Swapping side chains on a nanobody against a glyoxalase-like protein

The target is a glyoxalase-like domain-containing protein from Streptomyces, and the sequence used may be just one domain of it.

Target sequence: MSASTLAALDAPLLVLRVFSAEFAHLPAPTLGISAIVPDLLELSFHDDLAGFEAWRAALGFAPESVSYHEQSGGRTRVLTAQTGYAGAQVRLLGYAEIPARDGGRSRQGAGR

Starting nanobody (VHH): EVQLVESGGGLVQAGGSLRLSCVASGITVSTSMMAWYRQPPGNERDWVATIYKDTTFYADSVKGRFTVSRDNAKNTLYLQMNSLEPEDTATYYCWDFKAKIWGQGTLVTVSS

Predicted complex (target, then binder):
Amino acid sequence: MSASTLAALDAPLLVLRVFSAEFAHLPAPTLGISAIVPDLLELSFHDDLAGFEAWRAALGFAPESVSYHEQSGGRTRVLTAQTGYAGAQVRLLGYAEIPARDGGRSRQGAGR
Amino acid sequence: EVQLVESGGGLVQAGGSLRLSCVASGITVSTSMMAWYRQPPGNERDWVATIYKDTTFYADSVKGRFTVSRDNAKNTLYLQMNSLEPEDTATYYCWDFKAKIWGQGTLVTVSS
Repeated sequence: MSASTLAALDAPLLVLRVFSAEFAHLPAPTLGISAIVPDLLELSFHDDLAGFEAWRAALGFAPESVSYHEQSGGRTRVLTAQTGYAGAQVRLLGYAEIPARDGGRSRQGAGR
Repeated sequence: EVQLVESGGGLVQAGGSLRLSCVASGITVSTSMMAWYRQPPGNERDWVATIYKDTTFYADSVKGRFTVSRDNAKNTLYLQMNSLEPEDTATYYCWDFKAKIWGQGTLVTVSS
């Protein structure tokens, strides 16, 4: 496809508007819409699996439909569910980081 | 072969307590991302709690009343349920996100 206009994002924008009206009571995700993948609405939760699970249930994803994988050498666990919705693709992501207490990231205070 | 075996369910009065167990084989509970789900009669499975390493997450409906823990020597996941309400009546299942394996479930009935 050639360079897209804002109109190419109509589907995920419409879905997001519907979600904001229908699911205003749910935990707020990090939201992603991109011209690179113009059909996609991403909802992500970082170290907030309660938020992930609330949205999974609200969007009707069965637990069995959730994919599991690891990244960053096993330090990050990733849960993913995706489905078509009103002409868009909706992707729900849950990132769970294992805390780096003794790793090489940064020193915490002594004794922690 | 991965197996999960839940136990500890039963009939209990409102306000009571129960501890559920999930004995695992074929996986190591201490390093697994695992969860408890429950299925109320005639309904879909609802998320209850998730544990990975020393991090736990709870559904709002059980927060402060339920506690997930594990005994690594027995390769067992626990769900301590306090202040039980009739709405907690369900079959409780443990779940491993990587293996995508359910146990057979254990029935909890909370009478008013």

The target site spans helical residues such as L49, A50, E53, P63 and E64, strand residues such as Y68, R77, L79 and I98, and loop residues including D47, D48 and V66. The nanobody meets it with all three CDR loops and part of its framework. Numbering runs sequentially along each chain and follows no antibody scheme.

All structures and binding effects here are computed, and none has been tested experimentally. Each variant makes one swap in the incumbent, the best nanobody so far.

Variant 1. Tighter or looser binding after S32T? Prediction: much looser. Binder S32, in CDR1, has no steady contact with the target, yet with threonine there the complex cannot be modeled reliably. The contacts do not explain this, though the added methyl group might disturb the loop. The starting design stays.

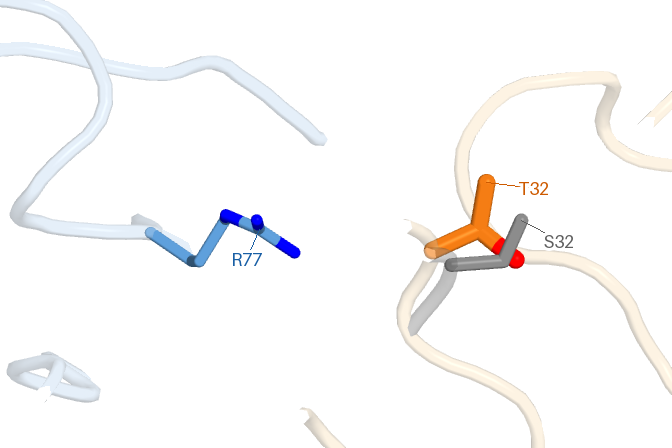
S32T laid onto the earlier pose near target R77, with the old side chain gray, the new one orange and target residues blue. The close-ups each come from a single predicted structure, whose polar contacts are dashed; the text goes by what most predictions agree on, which may be fewer bonds.

Variant 2. Does F97V reduce binding to the target? Prediction: yes, sharply. In CDR3, the ring of F97 rests against target Y68 and L79. Valine is also hydrophobic but probably too short to fill that space, and no dependable binding arrangement emerges. F97 is retained.

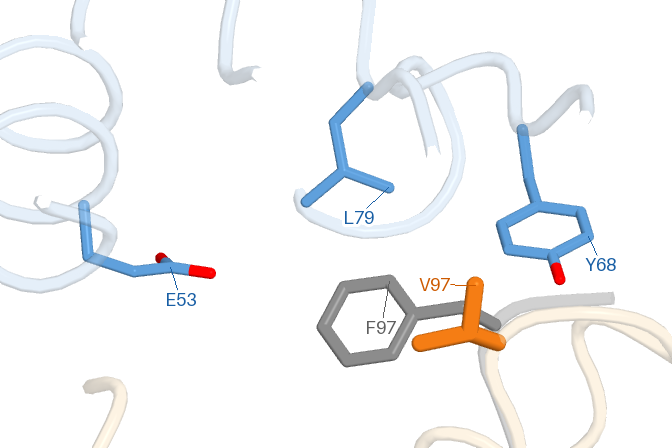
F97V laid onto the earlier pose, with target E53, Y68 and L79.

Variant 3. Is it true that F97Y would leave binding unaffected? Prediction: no, binding would rise greatly. Tyrosine keeps the ring against target Y68 and L79 and adds a hydrogen bond to target E53. Binder T50 also gains contact with target L49, and binder W95 with target P63. The likely advantage is a hydroxyl that reaches a carboxylate without sacrificing the ring's fit. This variant becomes the incumbent.

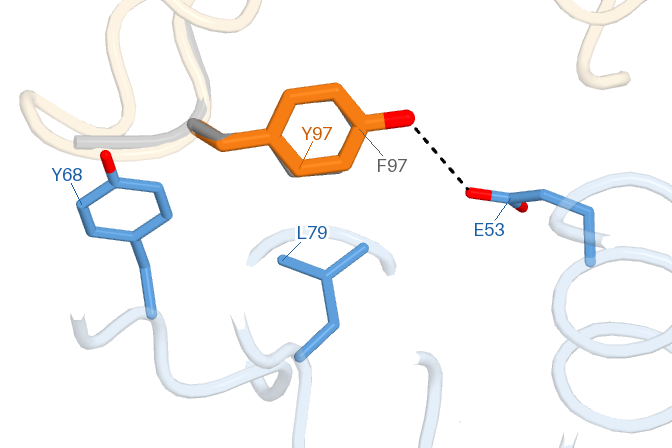
F97Y with target E53, Y68 and L79.

Variant 4. Would Y97W help or hurt the interaction? Prediction: hurt, badly. Where tyrosine bonds to target E53 and lies against Y68 and L79, tryptophan leaves the nanobody without a credible placement. Its larger ring system may not fit, and it lacks the hydroxyl. Y97 stays.

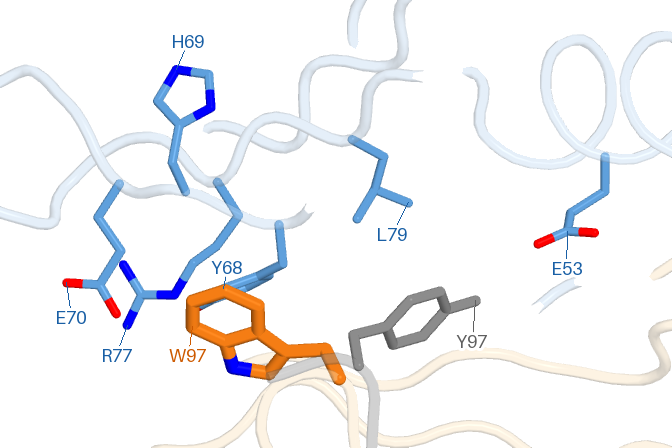
Y97W laid onto the earlier pose, with target E53, Y68, R77 and L79 among the residues drawn.

Variant 5. Is Y97R better, worse or the same as the incumbent? Prediction: far worse. Arginine could in principle pair with target E53, but the nanobody docks differently, with R97 forming a salt bridge to target E22 and leaning on F23 and Y85. The original site appears to need a ring of the right size more than a complementary charge. Y97 stays.

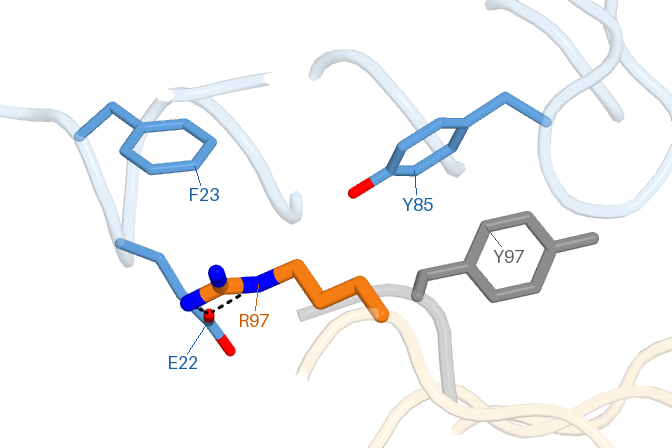
Y97R with the old binder laid onto the new pose, beside target E22, F23 and Y85.

Variant 6. Tighter or looser binding after F57W? Prediction: tighter. In CDR2, F57 lies across target D47, D48 and L49. Tryptophan keeps these contacts, extends to A50 and hydrogen-bonds to the D47 backbone, although binder T50 loses touch with target L49. The broader ring and its NH donor plausibly account for the gain. The incumbent now carries F57W/F97Y.

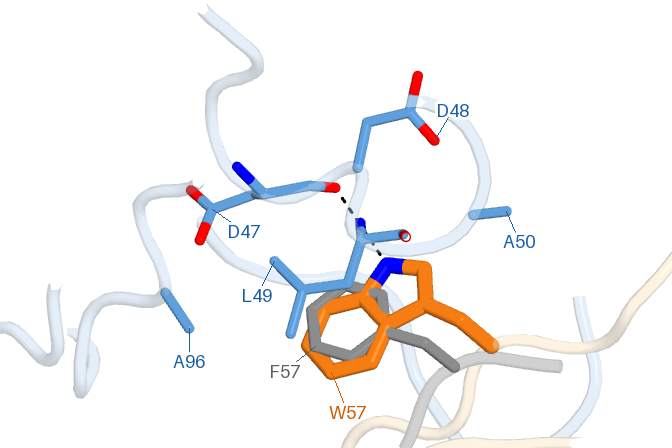
F57W with target D47, D48, L49, A50 and A96.

Variant 7. Does Y58M reduce binding to the target? Prediction: no, binding holds. Tyrosine and methionine at this CDR2 position both merely graze target A50, so the ring seems to contribute little. The swap is not kept.

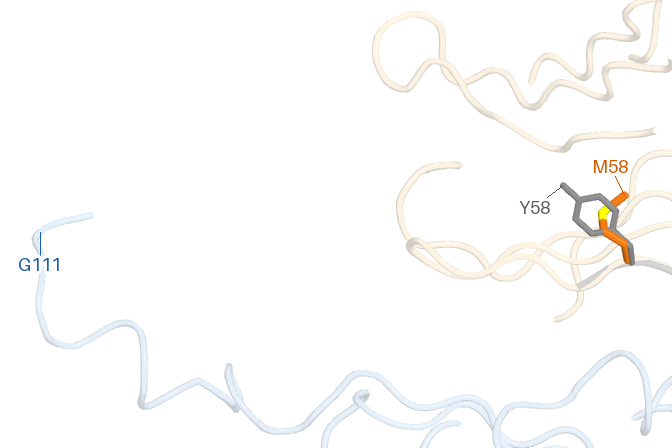
Y58M with target G111.

Variant 8. Is it true that W57I would leave binding unaffected? Prediction: no, binding would drop. Isoleucine gives up the hydrogen bond and packing along target D47 to L49, and only brushes A50. Binder Y52 leaves target R77, which bonds to the binder's T31 backbone instead, while binder T50 and Y52 settle against target L49. These adjustments apparently cannot replace the broad ring. W57 stays.

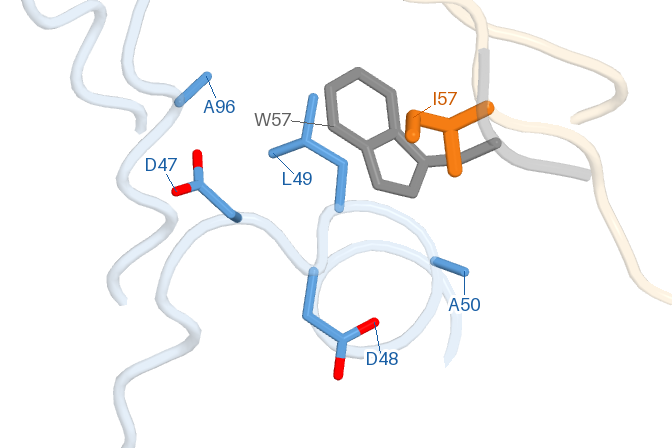
W57I with target D47, D48, L49, A50 and A96.

Variant 9. Would Y58Q help or hurt the interaction? Prediction: neither, really. Glutamine, like tyrosine, only skims target A50. Aromatic, hydrophobic and polar side chains fare alike here, as suits a position at the rim. Y58 remains.

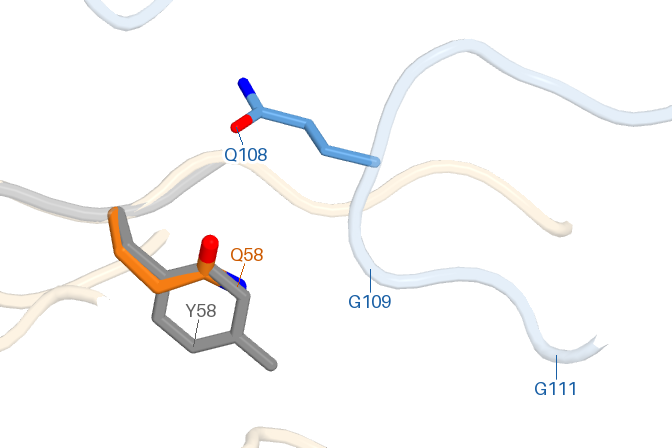
Y58Q with target Q108, G109 and G111.

Variant 10. Is T56S better, worse or the same as the incumbent? Prediction: about the same. Neither side chain at this CDR2 position holds a lasting contact with the target, so removing the methyl group probably costs nothing at the interface. T56 remains.

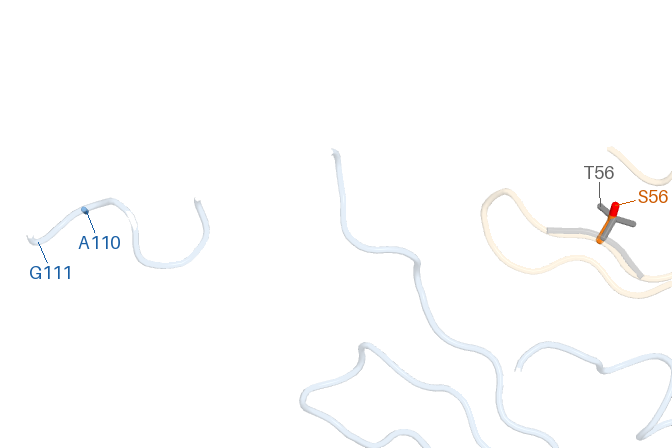
T56S with target A110 and G111.

Variant 11. Tighter or looser binding after K100D? Prediction: much looser. In CDR3, K100 hydrogen-bonds to the backbone of target E64 and V66. With aspartate those bonds vanish and the nanobody sits differently, D100 just brushing target G60. Aspartate is short, cannot donate to backbone carbonyls and may be repelled by target E64. K100 stays.

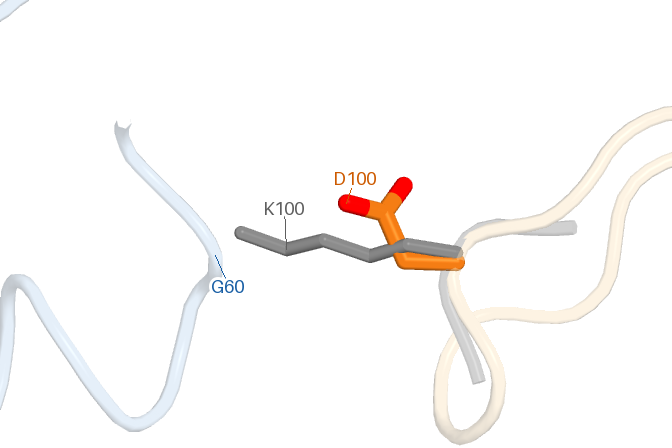
K100D with the old binder laid onto the new pose, beside target G60.

Variant 12. Does D54N reduce binding to the target? Prediction: no, binding holds. D54, in CDR2, has only glancing contact with R107, G109 and A110 in the target's tail, and asparagine has no steady partner. The negative charge seems dispensable, but the swap is not adopted.

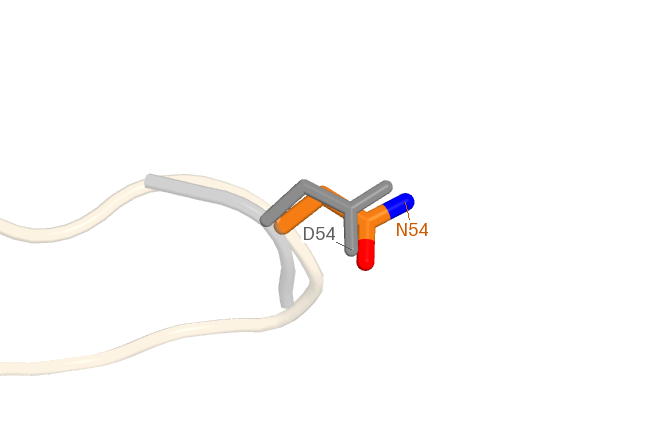
D54N, with no target residue close enough to draw.

Variant 13. Is it true that T56W would leave binding unaffected? Prediction: yes, essentially unaffected. Threonine has no steady contact, and even tryptophan only just reaches target Q108. Extra bulk seems to earn nothing without a surface to settle on. The incumbent is unchanged.

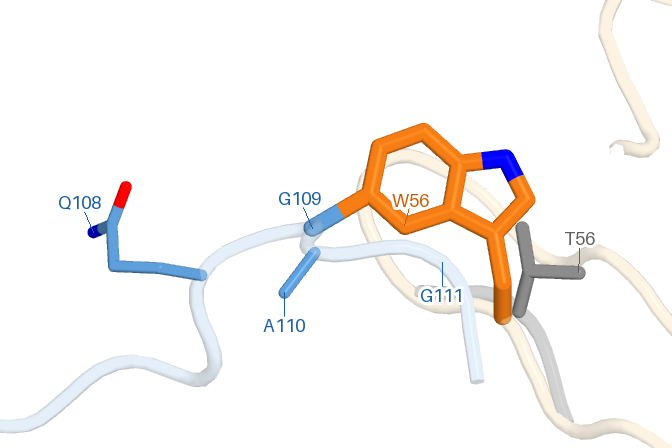
T56W with target Q108, G109, A110 and G111.

Variant 14. Would K98A help or hurt the interaction? Prediction: hurt. Both side chains at this CDR3 position touch target Y68, but with alanine the nanobody shifts. Binder W57 loses its hydrogen bond and packing with target D47, and binder Y52 leaves target A96. New contacts, from W57 to target A96 and binder T50 to target L49, do not compensate. Lysine's long chain may help hold the orientation that CDR2 needs. K98 stays.

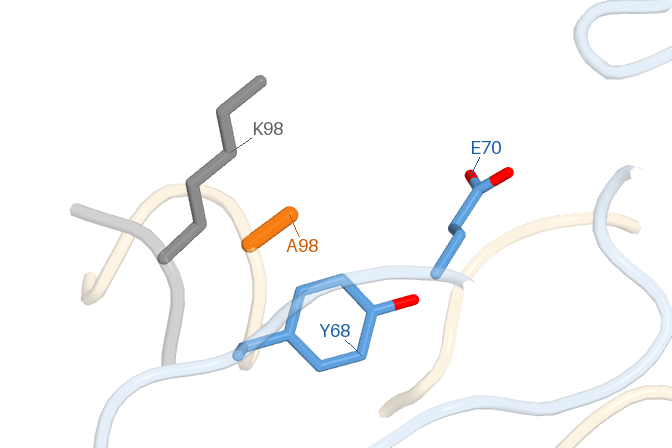
K98A with target Y68 and E70.

Variant 15. Is T31N better, worse or the same as the incumbent? Prediction: about the same. In CDR1, threonine and asparagine each make only faint contact with target R77, so the amide appears to add nothing useful. T31 remains.

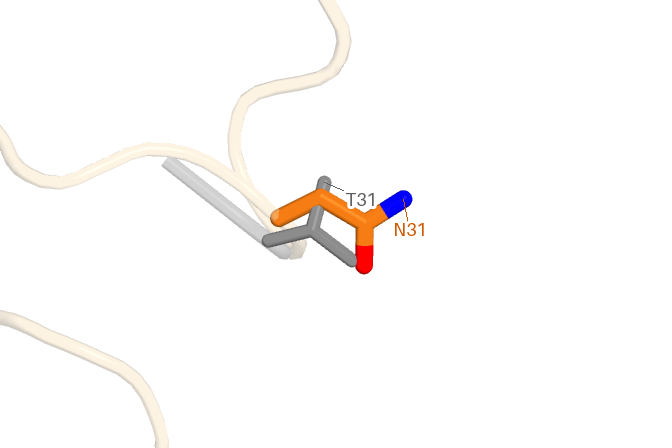
T31N, with no target residue close enough to draw.

Variant 16. Tighter or looser binding after Y52I? Prediction: tighter. In CDR2, Y52 hydrogen-bonds to target R77 and rests against R77, A96 and I98. Isoleucine keeps only the I98 contact, and binder Y97 loses its packing with target Y68, while the binder's T31 backbone gains a hydrogen bond to R77. The smaller side chain may free R77 for that bond. The same bond appears in the weaker W57I variant, however, so it guarantees no gain and the contacts explain this result only partly. Y52I joins the incumbent.

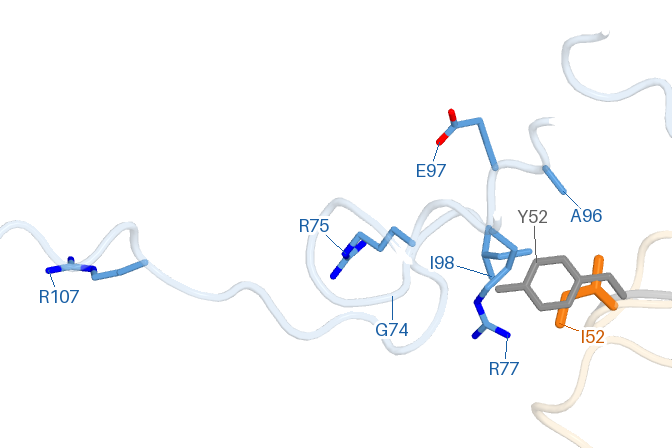
Y52I with target R77, A96 and I98 among the residues drawn.

Variant 17. Does M33T reduce binding to the target? Prediction: no, binding holds. In CDR1, M33 nestles against target L49, Y68 and L79. Threonine keeps only Y68 of these but hydrogen-bonds to target R77, and binder W57 picks up contact with target A50. The new interactions seem to offset the lost hydrophobic packing. M33 remains.

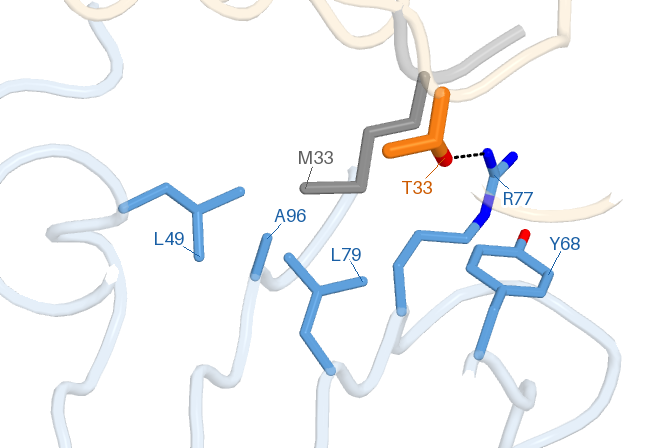
M33T with target L49, Y68, R77, L79 and A96.

The best design overall carries Y52I/F57W/F97Y. It is predicted to bind far better than the starting nanobody, and its interface is modeled with confidence.

Final sequence: EVQLVESGGGLVQAGGSLRLSCVASGITVSTSMMAWYRQPPGNERDWVATIIKDTTWYADSVKGRFTVSRDNAKNTLYLQMNSLEPEDTATYYCWDYKAKIWGQGTLVTVSS

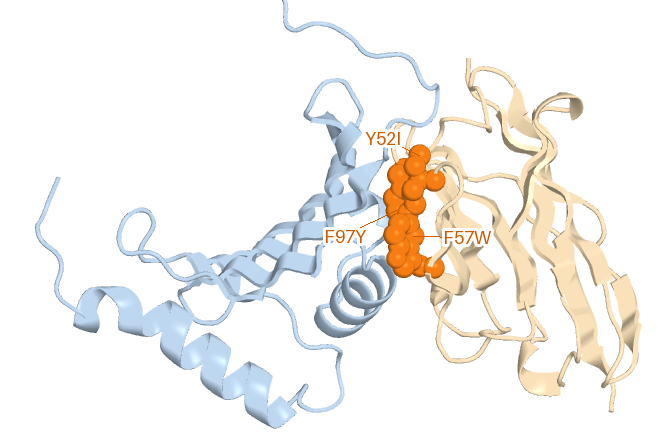
The final complex, with the target pale blue, the binder pale orange and the side chains that differ from the start as orange spheres.

For this target, the predictions favor aromatic rings that both fit and donate a hydrogen bond: tyrosine at binder position 97, against target L79 and E53, and tryptophan at 57, along target D47 to L49. They prefer isoleucine to tyrosine at 52, beside target I98, and favor keeping lysine at 98, against target Y68, and at 100, for the backbone of target E64 and V66. Position 33 accepts either methionine's packing or threonine's hydrogen bond. Binder Y37 and W47 meet target E53, and W95 and W102 cover target P63 and E64, though no swap tests their importance.

The predictions argue against valine, tryptophan or arginine at binder position 97, isoleucine at 57, alanine at 98 and aspartate at 100. They also favor leaving S32 alone despite its lack of steady contact. The swaps tried at 31, 54, 56 and 58, where side chains hardly meet the target, make little predicted difference.